Side-chain replacements in a minibinder designed against TsaE

The target is TsaE, a tRNA threonylcarbamoyladenosine biosynthesis protein from the Parcubacteria group: MKRAENNTNIRTRNAEETKKIAAEMGRKLLVDIQAGAVTGPVILALQGDLGAGKTTFVQGLASGLGIDARVTSPTFTIMQRYPIPGLNGSLYHIDCYRLEGGEQLDAIHFNDIVADSRSIIAIEWPERVGARVPRGAHTVKFREGRRDEREIEIDFS

The starting binder has 87 residues: MVEELSREAFDELVRSDNPIAVYEFISPDDPDGRLSVFVAEDGIYLAVSRVGGDDFREQLDEVREALEEYFDDVPEEALERIEDAID

A model of the two together, with the target as the first chain:
Amino acid sequence: MKRAENNTNIRTRNAEETKKIAAEMGRKLLVDIQAGAVTGPVILALQGDLGAGKTTFVQGLASGLGIDARVTSPTFTIMQRYPIPGLNGSLYHIDCYRLEGGEQLDAIHFNDIVADSRSIIAIEWPERVGARVPRGAHTVKFREGRRDEREIEIDFS
Amino acid sequence: MVEELSREAFDELVRSDNPIAVYEFISPDDPDGRLSVFVAEDGIYLAVSRVGGDDFREQLDEVREALEEYFDDVPEEALERIEDAID
């Protein structure tokens, strides 16, 4: 299997630019999945501190996938699922911030979610669940810059 | 409309129907405690799984905020049903 580009660095000036970049990714993923160019679930492991742009990125991704809901990150939510228009699959937004270990993902049937070849899974705070993050996950690292700037590093697996 | 389902019926609903969204809330005090919410066009279905004395009453505001993404005004009687179900 030939590997795609392994590393991309993006700087954004504000939240709107972060959403736009993520929306472009969502639109491309939708097209690629519909065309059969993607052969398994797309898993994004989102790393970064509170306020670093992770949820903003998921909002953009949802928009690019055609999801008409405002994506939020409520304090006690572990998972939100949004069916993707035009696909037999969903966007899953999983936030591990409050988890103490990976076994807590069993309650949401995590293994079934990450095995769903038509789904896109965005995992915030993946370090909280360690080895439960599949090896095929793409790592997305978020850092705050000056003012509203963000640095986003995507390491494609 | 607010309807509480058994865990088994909720799981079947998720398998057999297309939601607007599904939310899974976890209890901060009990890793097995879970509040599940299936958002449909005509209202919500919910299921509660708890162990021991945990509750989700402190999460009521978050549930209301999530519902307000989909419904203009969440009636107090709907919030009361949710509160009763998570008690």

The site centers on a target strand, I78 to P83, which pairs with the binder's second strand through backbone hydrogen bonds. The binder's second helix faces target loop residues R70 and P74 to F76, while its third strand reaches target A107 on a helix. All structures and outcomes here come from computation, not from binding measurements. Each variant is made from, and compared with, the template, meaning the best design so far.

E62L replaces a second-helix glutamate that touches target P74, T75 and F76 and hydrogen-bonds to the latter two. The result is a predicted loss. Leucine keeps only the F76 contact, probably because a hydrocarbon side chain cannot accept hydrogen bonds from the loop's backbone.

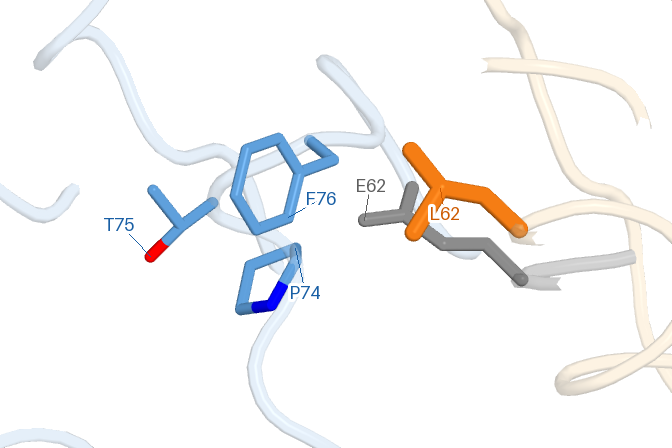
E62L beside target P74, T75 and F76, with the old side chain gray, the new one orange and target residues blue. These views use one predicted model apiece and draw its polar contacts as dashes; the text goes by what most predictions agree on, which may be fewer bonds.

R34L+E69D changes a third-strand arginine that hydrogen-bonds to the backbone of target A107, and a second-helix glutamate salt-bridged to target R70. The calculation favors the pair, which becomes the template. L34 lies against target A107 and I108, D69 keeps the salt bridge, and binder D11 now meets target H109. Leucine plausibly suits that nonpolar patch, though neither replacement is tested alone.

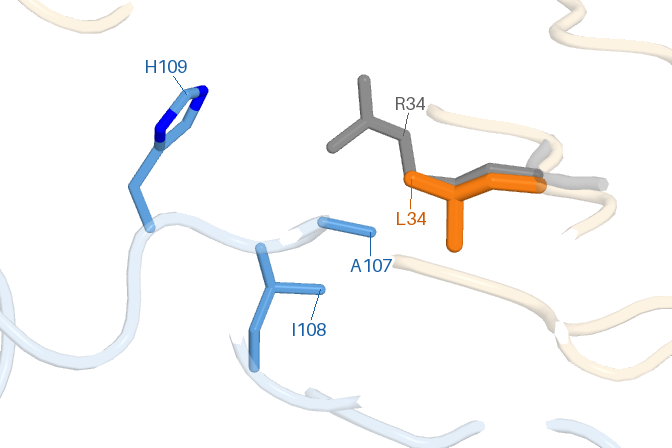
R34L beside target A107, I108 and H109.

F25N+D69E+Y70R alters the strand residue resting on target T77, the partner of target R70, and a tyrosine that grazes target A69 and Y82. The predicted loss is large. No reliable binding arrangement emerges, so contacts cannot show which replacement is responsible.

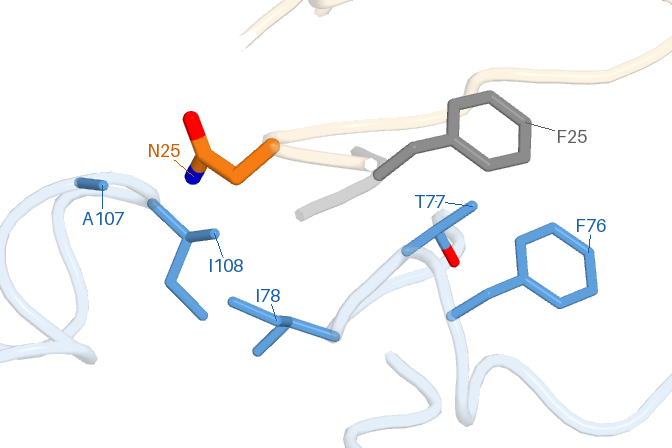
F25N with target F76, T77, I78, A107 and I108.

Y23F removes the hydroxyl from a strand tyrosine lying against target Q80. It is predicted to be neutral, and the template stays. Phenylalanine retains Q80 and also touches target Y82, suggesting that the hydroxyl is dispensable.

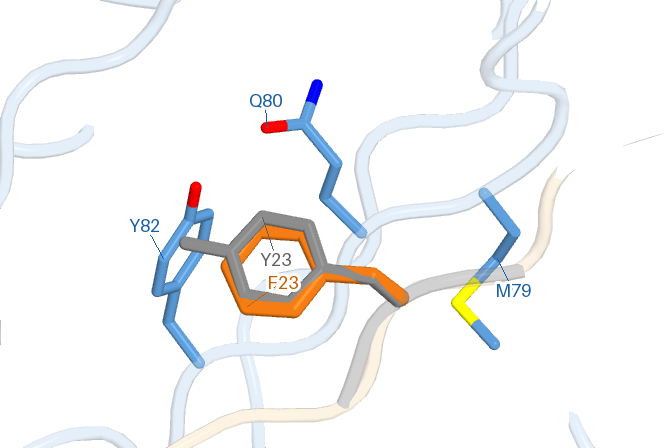
Y23F beside target M79, Q80 and Y82.

Y23F+F25Y changes the rings that contact target Q80 and T77. This is predicted to diminish binding. F23 touches Q80 and Y82, and Y25 still meets T77, but binder L34 loses target I108. Since Y23F alone is neutral, the added hydroxyl at 25 is the likelier cause.

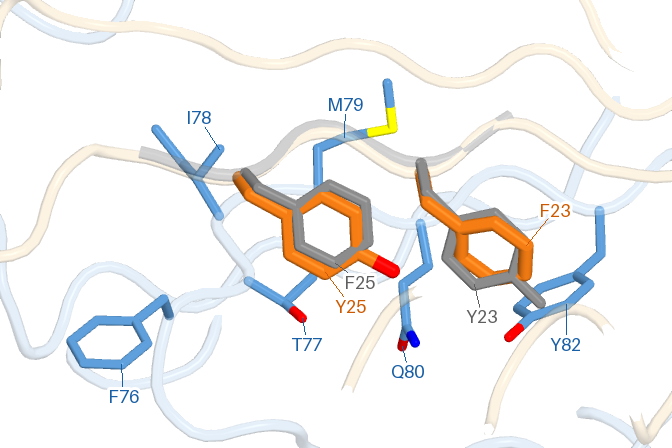
Y23F+F25Y along target F76 to Q80 and Y82.

A21V+Y23F+E24Q involves three strand residues: A21 touches target Y82, Y23 touches target Q80, and E24 pairs with the backbone of target I78 and M79 while contacting M79 and I108. The calculation disfavors it. Those contacts survive, but the binder shifts, losing its salt bridge to target R70 and the contacts of L34 with target I108 and E58 with target F76. Either added bulk at 21 or lost charge at 24 could be behind the shift.

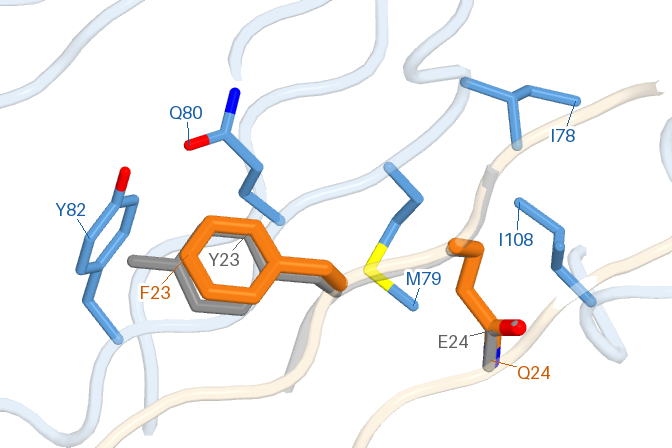
E24Q and Y23F with target I78, M79, Q80, Y82 and I108.

Q59M replaces a second-helix glutamine that sits against target F76. It brings a predicted gain and is carried forward. Methionine keeps that contact, binder I26 moves its packing from target I78 to F76, and binder E62 adds a hydrogen bond to the backbone of target T77. A flexible, nonpolar side chain probably suits the aromatic ring better than an amide does.

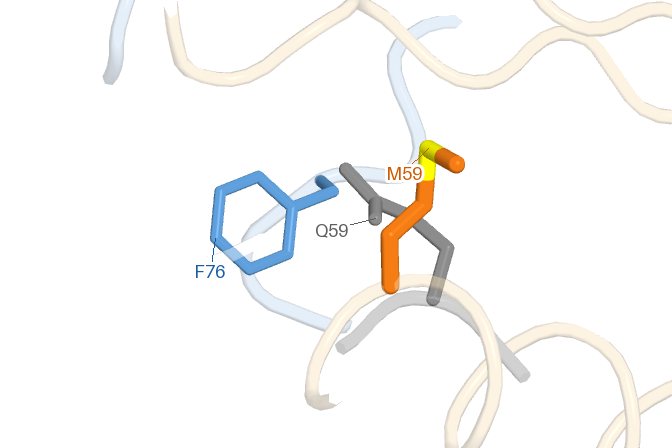
Q59M beside target F76.

E24L+I26P changes two residues that pair with the target backbone, E24 at I78 and M79, and I26 at F76. The variant is predicted to be strongly deleterious, and the binder cannot be placed with confidence. Proline has no backbone NH and fits strands poorly, so it may break the pairing, although E24L could contribute.

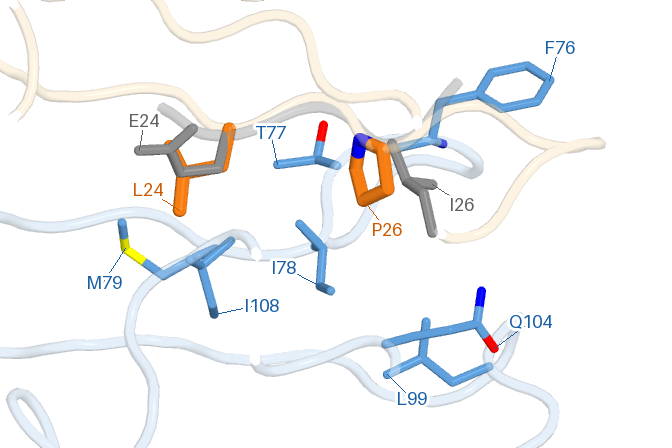
E24L+I26P laid onto the template's pose, near target F76 to M79 and I108.

D11N+E24K+E62K removes three acids: first-helix D11, hydrogen-bonded to target H109; E24, against target M79 and I108; and E62, bonded to the backbone of target T75 to T77. A large predicted loss follows. N11 only brushes H109, K24 keeps the old contacts, and K62 retains F76 but none of the hydrogen bonds. That echoes E62L, as lysine cannot accept them either, but the other replacements may share the blame.

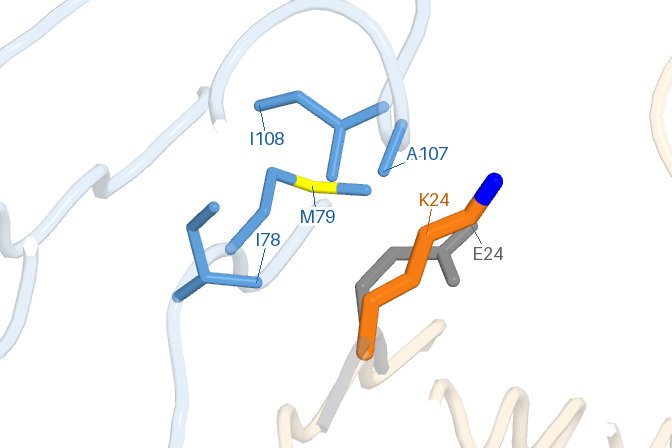
E24K with target I78, M79, A107 and I108.

P31L+E58Y replaces a loop proline just within reach of target Q104 and a second-helix glutamate touching target F76. The calculation strongly disfavors it and yields no trustworthy complex. A loosened binder loop or crowding around F76 is conceivable, but there are no contacts to judge by.

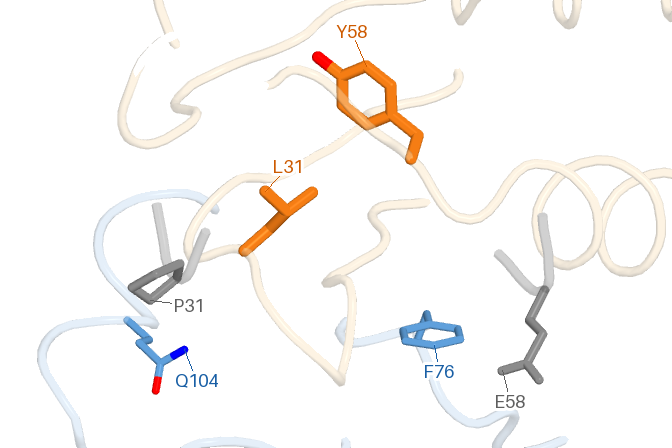
P31L+E58Y laid onto the template's pose, with target F76 and Q104.

Y23L+I26Y changes the tyrosine that touches target Q80 and, in this template, hydrogen-bonds to target Y82, plus the isoleucine on target F76. It is predicted to diminish binding sharply. L23 keeps only Q80, while Y26 reaches target F76, I78 and R98. Meanwhile binder E62 loses its bonds to target T77, and L34 loses target I108. The bigger residue at 26 may disturb nearby contacts, and the missing ring at 23 may also matter.

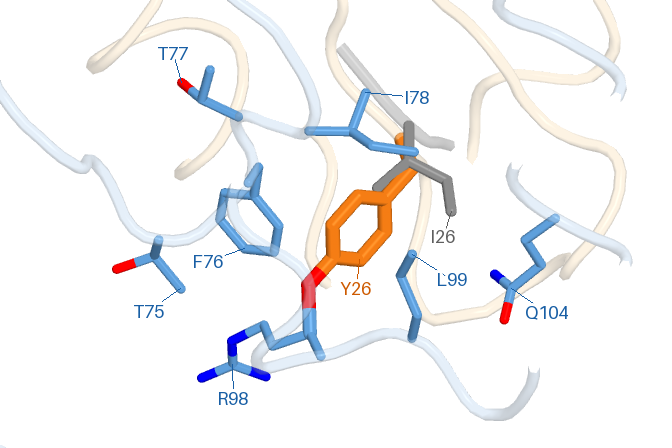
I26Y among target F76, I78, R98 and their neighbors.

V22Q+F25M alters a valine paired with the backbone of target R81 and the phenylalanine on target T77. Predicted binding is essentially unchanged, so the template stands. Q22 adds a hydrogen bond to R81 and touches target M79, and M25 meets target F76 and T77. Losses elsewhere, including binder L34 against target I108, may offset these additions.

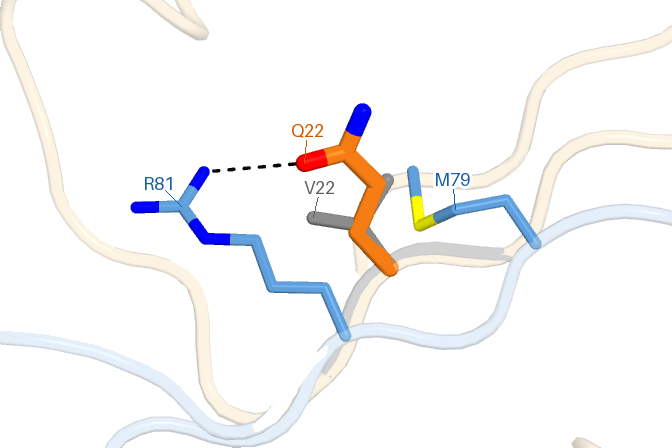
V22Q beside target M79 and R81.

N18D+I26A+F56L changes a loop residue and a helix residue with no consistent target contact, along with I26, which lies on target F76. The combination is predicted to boost binding and becomes the template. A26 keeps the backbone bond to F76 and touches target I78, while D18 and L56 still make no lasting contact. A small residue may let the strands settle together, but the contacts neither clearly explain the gain nor assign the credit.

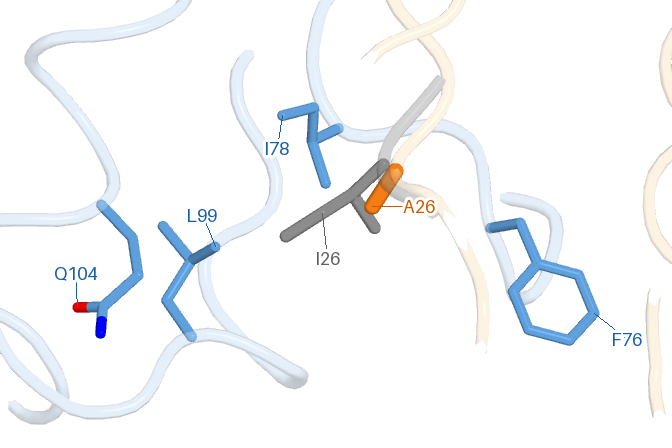
I26A with target F76, I78, L99 and Q104.

Y23N puts a short amide in place of the ring against target Q80. The replacement is predicted to be deleterious. Asparagine only skims target M79 and Q80, presumably lacking the broad surface that tyrosine and phenylalanine offer.

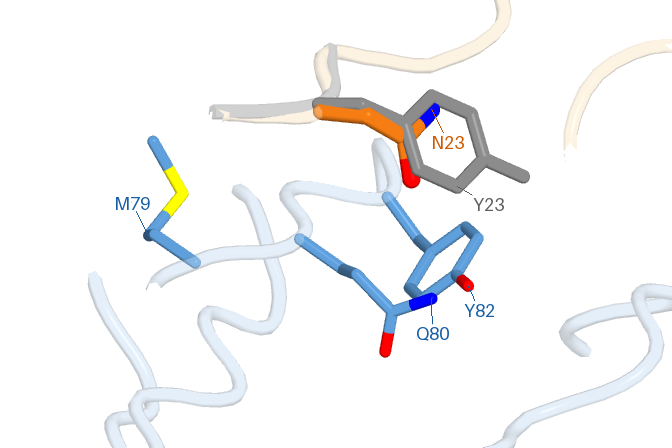
Y23N beside target M79, Q80 and Y82.

Y23G removes that same side chain from target Q80 altogether. Here the predicted loss is large, with no dependable placement of the binder. Glycine probably both gives up the packing and makes the pairing strand more flexible.

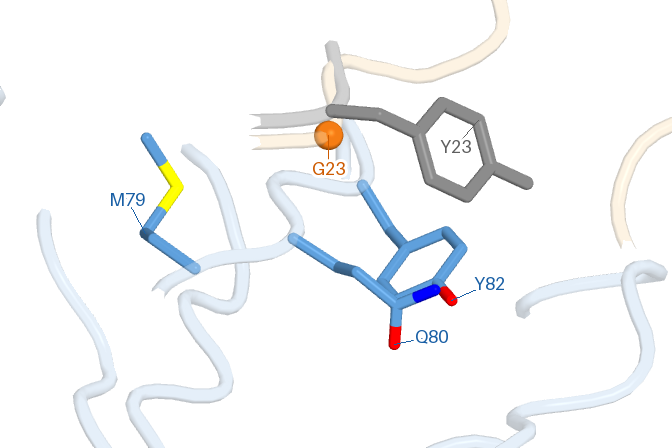
Y23G beside target M79, Q80 and Y82.

The best design overall carries N18D+I26A+R34L+F56L+Q59M+E69D, with a confidently modelled interface and a large predicted gain over the start: MVEELSREAFDELVRSDDPIAVYEFASPDDPDGLLSVFVAEDGIYLAVSRVGGDDLREMLDEVREALEDYFDDVPEEALERIEDAID

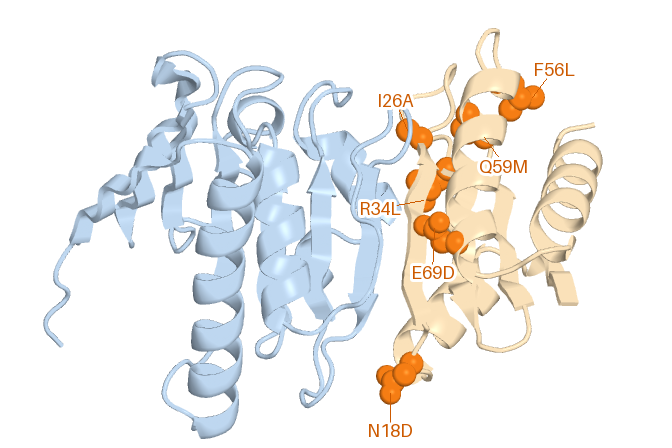
The final complex, with the target pale blue, the binder pale orange and side chains that differ from the start as orange spheres.

Against this target, the predictions favor an intact binder strand whose positions 22, 24 and 26 pair with the backbone of target R81, M79, I78 and F76. Along it they prefer an aromatic ring at 23 against target Q80, and accept phenylalanine at 25, or methionine alongside V22Q. Alanine serves at 26, whereas proline and tyrosine appear only in strongly disfavored combinations. Glutamate is the safest choice at 24, though it is never replaced alone.

Around the strand, the predictions favor methionine at 59 against target F76, glutamate at 62 to accept hydrogen bonds from the target loop, and an acid at 69 for target R70. The best design also places leucine at 34 on target A107 and I108, and aspartate at 11 by target H109. They argue against shrinking 23 to asparagine or glycine, adding a hydroxyl to F25, or giving up the carboxylate at 62.